# Nanobody variants against a Roseimaritima periplasmic protein

The target is a periplasmic protein from Roseimaritima, possibly one domain of it: MPQLSLDECVSASLLRVCGADVVRDVRCESHEGKVTLTGSVSNREDLAMCGTVARTVPNVRSVDNQLTVADEA

The starting nanobody, numbered sequentially along its chain: QVQLQESGGGVVGPGGSLRLACAFSGRFSSFEFVAWFRQTPGEERDFVAAIIMENGTESYGDFVEGRFTITRDNAKNTVNLQMNFLKPEDTADYYCAAAASLSAKRKKMYWGQGTQVTVSS

In silico complex, binder last:
């Protein structure tokens, strides 16, 4: 059976739900069920959406959402 | 537009229960997930729970510790949060949020106005 790592599963879900434009600069790492999101998104709503999507992926125990909002002014 | 309205907040004693409801208006079929967040003054919004609308997958924040249950009711266009064994630290404004798209636009987060939960004593 294929063995996608947890961070690969999270990245796939982020791409599917949020879309490529939202997640272009988003990185995902995992360790022992803890997922860390780094990078940037365009606004705080996309930041919240990415964090929530990551939490819904099977086997994710916690999410450390370190995403920042890029200046959009 | 998608509009969300929370209800069910109130005041209860420690160990009590409340059931929050999030009602939707607008186009339902574009929802990816519905989530509950909570916020106390001076703090960022904390994730409470989410449900994936397509398949019903549920997720909960660590502090929930099995005390809350998120459910959906397709017939009523609602998502509910059953809150049991409430503690004073659960006191907060609770917000319903949805990731949804309208008319094939990309998904965005939409928020309700919030409902206050107070666990006194």
């Amino acid at each position: 059976m294929p063995q996608l790592s947890l961070d690969e599963c999270v990245s796939a879900s982020l791409l599917r739900v949020c879309g490529a434009d939202v997640v272009r600069d988003v990185r995902c790492e995992s360790h022992e069920g803890k997922v860390t999101l780094t990078g940037s998104v365009s606004n705080r709503e996309d930041l919240a959406m990415c964090g929530t999507v990551a939490r819904t992926v099977p086997n994710v125990r916690s999410v450390d959402n370190q995403l920042t909002v890029a200046d959009e002014a | 537009q998608v509009q969300l309205q929370e209800s069910g907040g109130g005041v209860v004693g420690p160990g009590g229960s409340l059931r929050l409801a999030c009602a939707f208006s607008g186009r339902f079929s574009s929802f990816e997930f519905v989530a509950w967040f909570r916020q106390t003054p001076g703090e960022e919004r904390d994730f409470v729970a989410a449900i994936i609308m397509e398949n019903g997958t549920e997720s909960y924040g660590d502090f929930v510790e099995g005390r809350f249950t998120i459910t959906r009711d397709n017939a009523k266009n609602t998502v509910n949060l059953q809150m049991n064994f409430l503690k004073p630290e659960d006191t907060a404004d609770y917000y319903c949020a949805a990731a949804a798209s309208l008319s094939a636009k990309r998904k965005k987060m939409y928020w309700g106005q919030g409902t206050q939960v107070t666990v006194s004593s």

All structures and binding effects described here are computed predictions, not measurements.

## CDR2 and the other loops

The predicted binding call for Ala50Ile + Ser59Trp is a loss. In CDR2, Ile50 rests against target Thr56, which alanine only grazed. Ser59 hydrogen-bonds to the backbone of target Arg55, whereas tryptophan bonds to that of Thr56 and reaches target Pro58. The binder shifts, and its Glu32 leaves target Arg16 and Val17. Added bulk may force the move, but neither change is tested alone here.

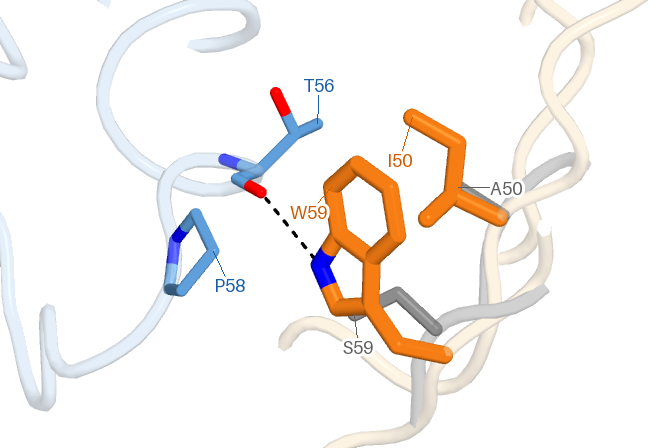
Ala50Ile + Ser59Trp near target Thr56 and Pro58, with the old binder laid onto the new pose, old side chains gray, new ones orange and target residues blue. Each close-up shows one of several predicted models, with close polar atoms joined by dashes; the discussion ignores those that don't recur across predictions.

For the Lys105Ser variant, predicted binding deteriorates relative to the starting design. This CDR3 lysine has no stable partner on the target, and serine only brushes target Asp21, so the contacts do not explain the loss.

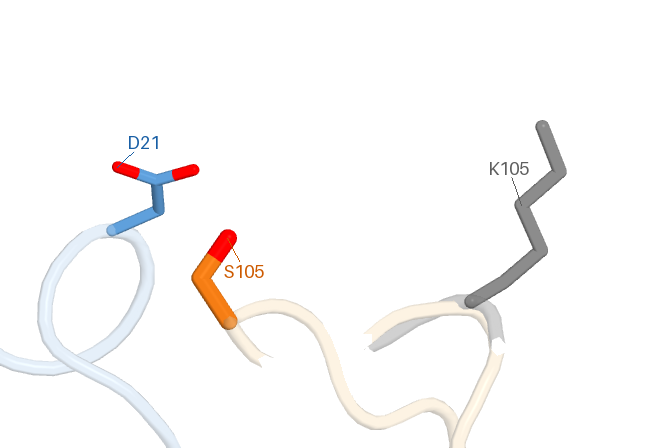
Lys105Ser near target Asp21, with the old binder laid onto the new pose.

With Phe33Pro + Ser59Lys in place, the binder is predicted to underperform the starting design. In CDR1, Phe33 covers target Met49, Thr52 and Val53, while the smaller proline misses Met49. Lys59 trades the hydrogen bond to the target's Arg55 backbone for one to its Val60 backbone. Either change could be responsible.

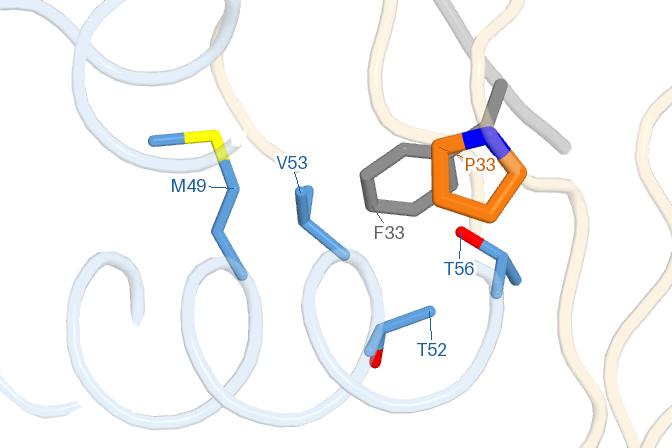
Phe33Pro beside target Met49, Thr52, Val53 and Thr56.

With Ser59Asp installed, the nanobody is expected to prove a far inferior binder. It cannot be placed reliably on the target, so its new contacts are unknown. A plausible reading is that the serine hydroxyl donates a hydrogen bond to the backbone carbonyl of target Arg55, which a negatively charged aspartate cannot do.

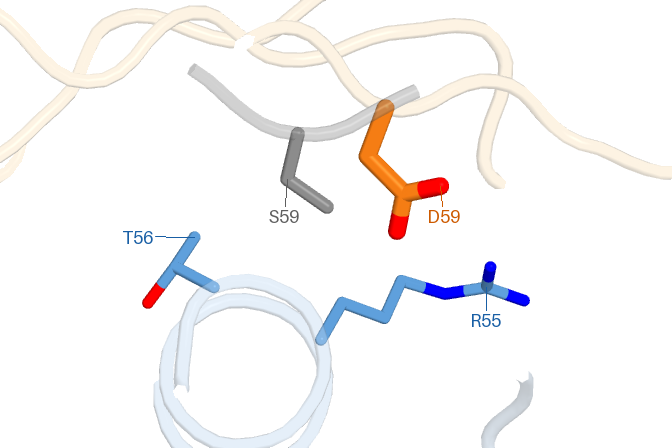
Ser59Asp beside target Arg55 and Thr56.

The computed binding call for Ser59Asp + Ala99Val is a large loss, and the starting design stays. Ala99 in CDR3 normally lies against target Met49, but again no trustworthy binding arrangement emerges. Ser59Asp does this much damage alone, so the variant says little about valine.

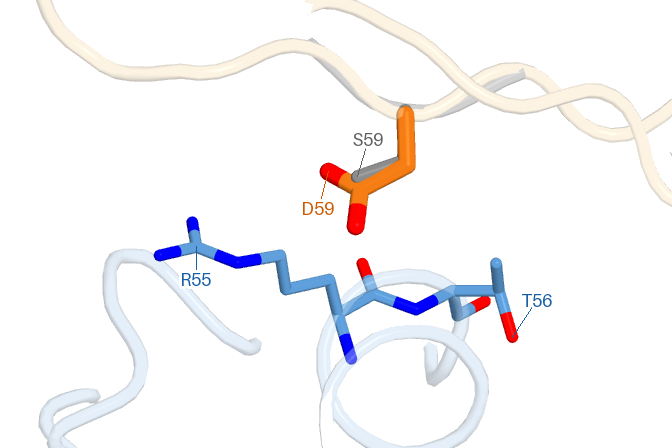
Ser59Asp near target Arg55 and Thr56, with the variant laid onto the earlier design's pose.

For the Ile52Thr variant, modelled binding improves, and the change is carried forward. Both side chains at this CDR2 position lean on target Thr56, while binder Phe33 loses touch with target Met49. A smaller, more polar residue may be a better neighbour for the target's threonine, although the contacts show no clear cause.

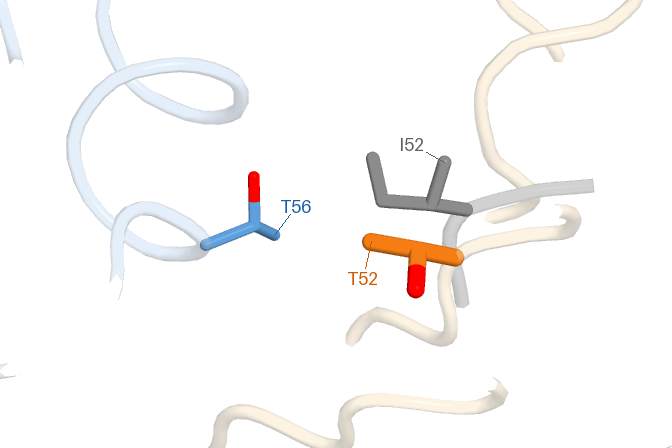
Ile52Thr beside target Thr56.

## The loops around target Arg16, Val17 and Thr56

With Thr57Ile + Lys107Ala in place, the binder is predicted to outbind the best design so far, and both changes are kept. In CDR2, Thr57 hardly reaches target Thr56, whereas isoleucine lays a nonpolar surface against both Thr56 and Pro58. In CDR3, Lys107 touches target Val17 but holds its positive charge near target Arg16. Alanine removes that charge, and its backbone hydrogen-bonds to the Val17 backbone. Better packing and less repulsion are both plausible, and their shares cannot be separated.

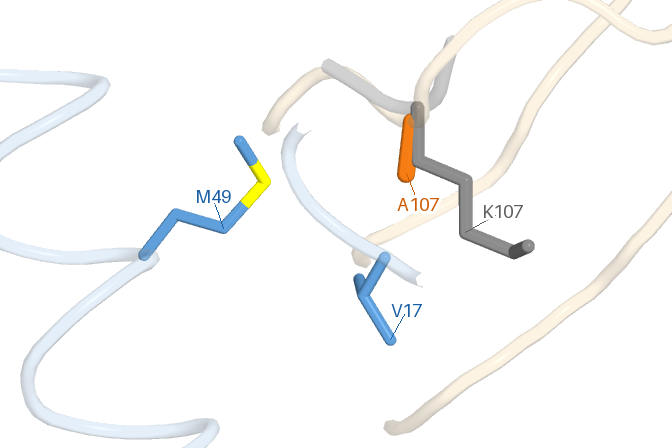
Lys107Ala with target Val17 and Met49.

With Phe33Trp + Arg106Glu installed, the nanobody is expected to be an inferior binder. Arg106 in CDR3 forms a salt bridge with target Asp46 and lies along target Cys18 and Val22. Glutamate, which shares the charge of Asp46, gives all this up and only skims target Arg16. Meanwhile the larger ring at binder position 33 meets target Thr56 instead of target Thr52, and binder Phe47 and Ile57 each lose a contact. Both changes may contribute.

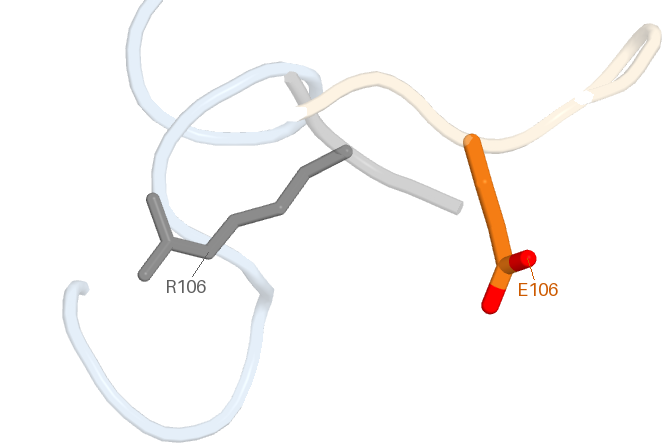
Arg106Glu, with the old binder laid onto the new pose and no target residue near enough to draw.

The predicted binding call for Glu32Ala is a gain, making this the best design so far. The CDR1 position surrenders its salt bridge to target Arg16 but still touches target Val17. Binder Phe33 picks up target Val53, Ala99 picks up target Met49, and the Lys105 backbone bonds to target Ala20, while binder Arg106 and Ala107 each lose a contact. The smaller residue may let the loops settle in a way that outweighs the salt bridge.

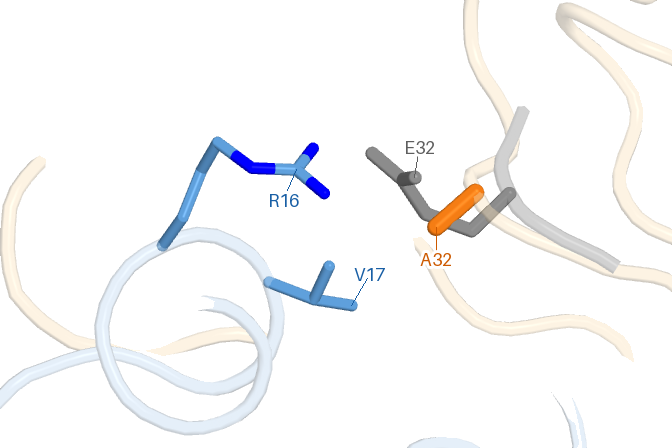
Glu32Ala beside target Arg16 and Val17.

## CDR3 and binder position 59

For the Ala99Val + Lys105Ser variant, predicted binding deteriorates sharply. Valine still meets target Met49, and Ser105 keeps the backbone hydrogen bonds to target Ala20 and Asp21. Elsewhere, binder Phe33 parts from target Met49 and Ile57 from target Thr56. The branched valine may crowd the space around Met49, though this pair alone cannot establish that.

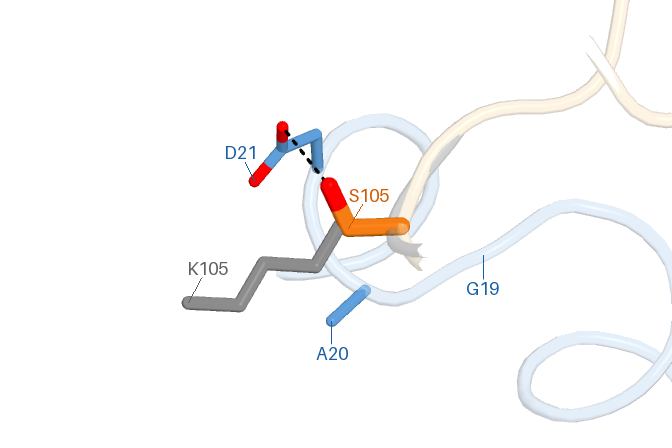
Lys105Ser, from the double variant, with target Gly19, Ala20 and Asp21.

With only Lys105Ser in place, the binder is predicted to match the best design so far, which keeps its lysine. The backbone bonds to target Ala20 and Asp21 survive, and a further hydrogen bond replaces the packing against Asp21. This points to Ala99Val, alone or in combination, as the source of the preceding loss. Lys105Ser is unfavourable in the starting design, so its effect seems to depend on its surroundings.

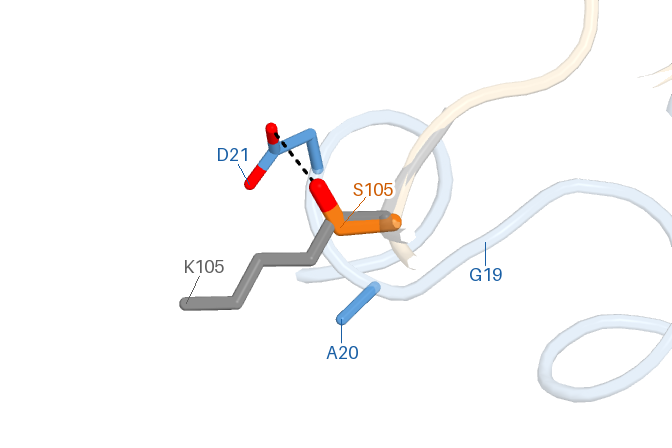
Lys105Ser with target Gly19, Ala20 and Asp21.

With Ser59Trp installed, the nanobody is expected to prove a much poorer binder. Tryptophan still rests on target Arg55 but loses serine's hydrogen bond to its backbone. Binder Phe47, Ile57 and Lys105 also lose their packing on target Thr52, Pro58 and Asp21, respectively, suggesting that bulk here disturbs the wider interface.

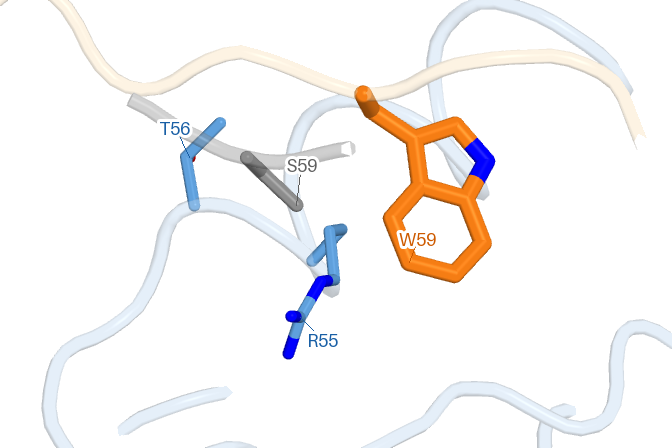
Ser59Trp beside target Arg55 and Thr56.

The computed binding call for Lys105Tyr is no change, so lysine stays. Tyrosine reproduces both the backbone bonds to target Ala20 and Asp21 and the packing against Asp21. Three very different side chains now fare alike, which suggests that this position works mainly through its backbone.

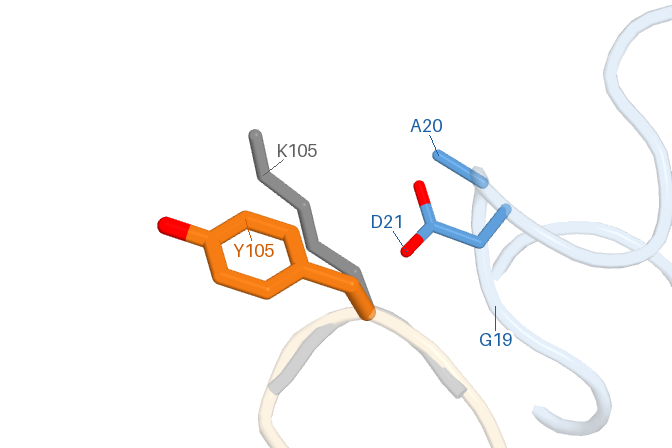
Lys105Tyr with target Gly19, Ala20 and Asp21.

For the Ser101Arg + Met109Leu variant, predicted binding persists about unchanged, and neither change is kept. Ser101 has no lasting target contact, whereas arginine hydrogen-bonds to the backbone of target Arg16 and Val17. Leu109 preserves methionine's contact with target Met49 and adds target Ala48. The extra CDR3 contacts bring no evident net benefit.

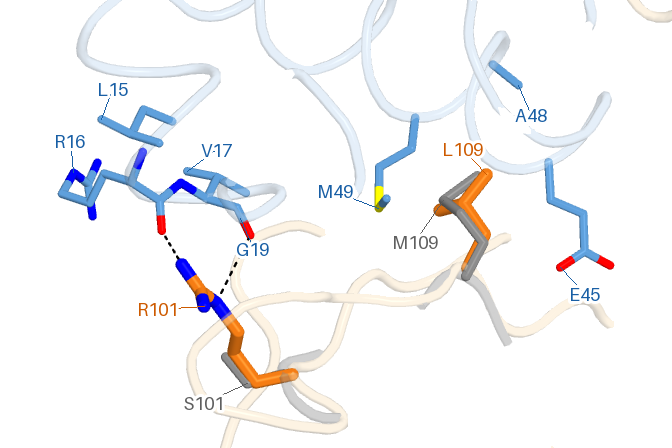
Ser101Arg + Met109Leu with target residues including Arg16, Val17, Ala48 and Met49.

With Ala107Leu in place, the binder is predicted to underperform the best design so far. Alanine now nestles against target Cys18 and Met49, with a backbone-to-backbone hydrogen bond to Cys18. Leucine sits on target Val17 instead. Although binder Met109 and Trp111 gain contacts with target Glu45, Ala99 loses target Met49, Ile57 loses target Pro58, and Lys105 loses its bond to target Ala20. Leucine is probably too large to let the loop lie close.

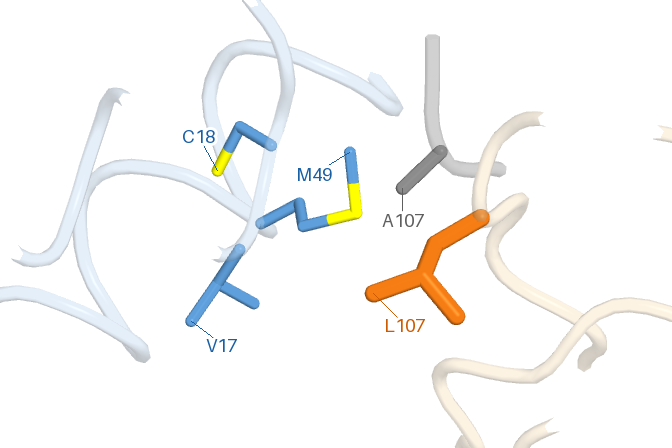
Ala107Leu with target Val17, Cys18 and Met49.

With Ser59Tyr installed, the nanobody is expected to be a far inferior binder. Tyrosine moves the hydrogen bond and packing from target Arg55 to target Thr56. The backbone of binder Tyr60 picks up Arg55, but Ile57 comes away from both target Thr56 and Pro58. As with tryptophan, a large ring seems to displace useful neighbouring contacts.

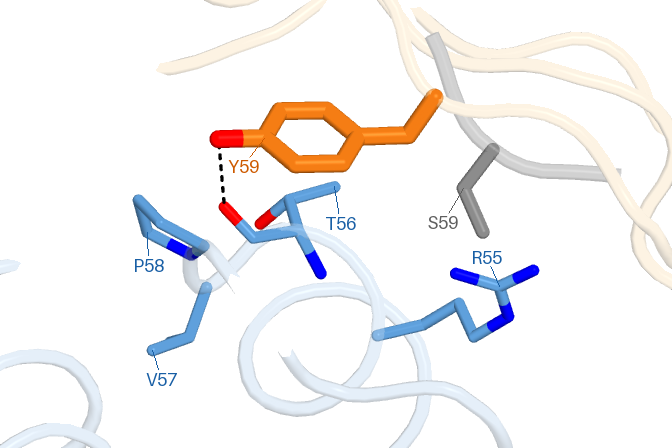
Ser59Tyr beside target Arg55, Thr56, Val57 and Pro58.

The predicted binding call for Ser101Arg alone is no change, and it is not adopted. Arginine again reaches the backbone of target Arg16 and Val17, where serine makes no stable contact. The cost of ordering and desolvating a long charged side chain may cancel the new bonds. The result also suggests that Met109Leu is roughly neutral in the earlier pair.

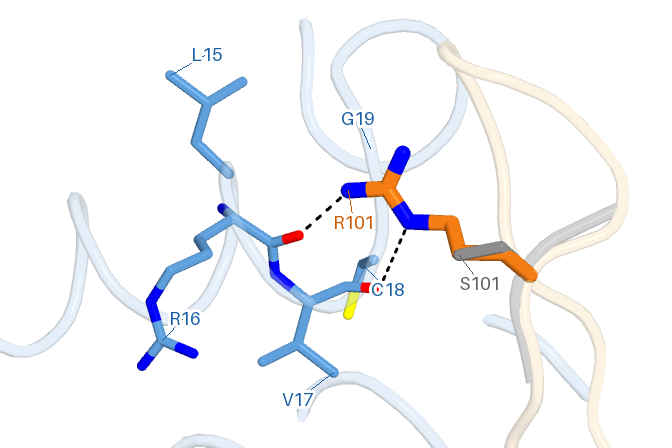
Ser101Arg beside the target stretch from Leu15 to Gly19.

## The whole interface

The best design overall carries Glu32Ala + Ile52Thr + Thr57Ile + Lys107Ala and is predicted to bind far better than the start, with a confidently modelled interface.

Its sequence: QVQLQESGGGVVGPGGSLRLACAFSGRFSSFAFVAWFRQTPGEERDFVAAITMENGIESYGDFVEGRFTITRDNAKNTVNLQMNFLKPEDTADYYCAAAASLSAKRAKMYWGQGTQVTVSS

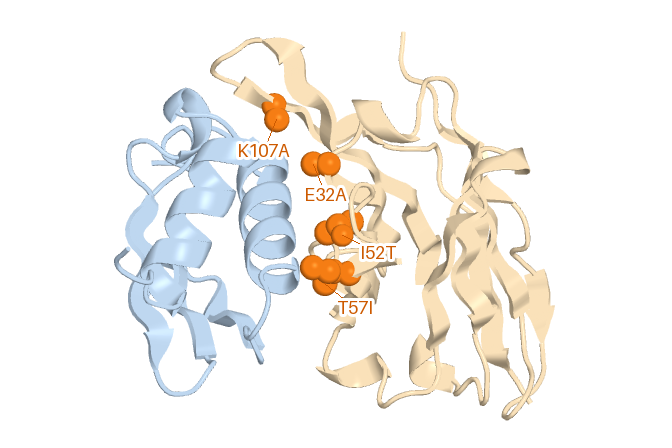
The final complex, with the target pale blue, the binder pale orange and the side chains that differ from the start as orange spheres.

The predictions favor a binder that covers the target's helical face around Met49, Thr52, Val53 and Thr56 with mostly nonpolar side chains. Binder Phe33 and framework Phe47 supply aromatic rings, Ala99 a small methyl group, and position 109 a methionine or, apparently, a leucine. In CDR2, threonine is preferred to isoleucine at 52, and Ile57, favored together with Ala107, extends the packing to target Pro58. Binder Phe37 and Trp111 cover target Ala48 and Glu45, while salt bridges join binder Arg106 to target Asp46 and binder Glu44 to target Arg44.

They also favor close approach to the target's backbone. That means a small hydroxyl-bearing serine at binder position 59 and alanine at 107, along with alanine at 32, while 101 and 105 tolerate the replacements tried in the final background. The changes to avoid are aspartate or large rings at 59, leucine at 107 and probably valine at 99. Replacing Phe33, reversing the charge of Arg106, and introducing Ile50 or Lys59 also look unfavourable, though each is seen only alongside another change.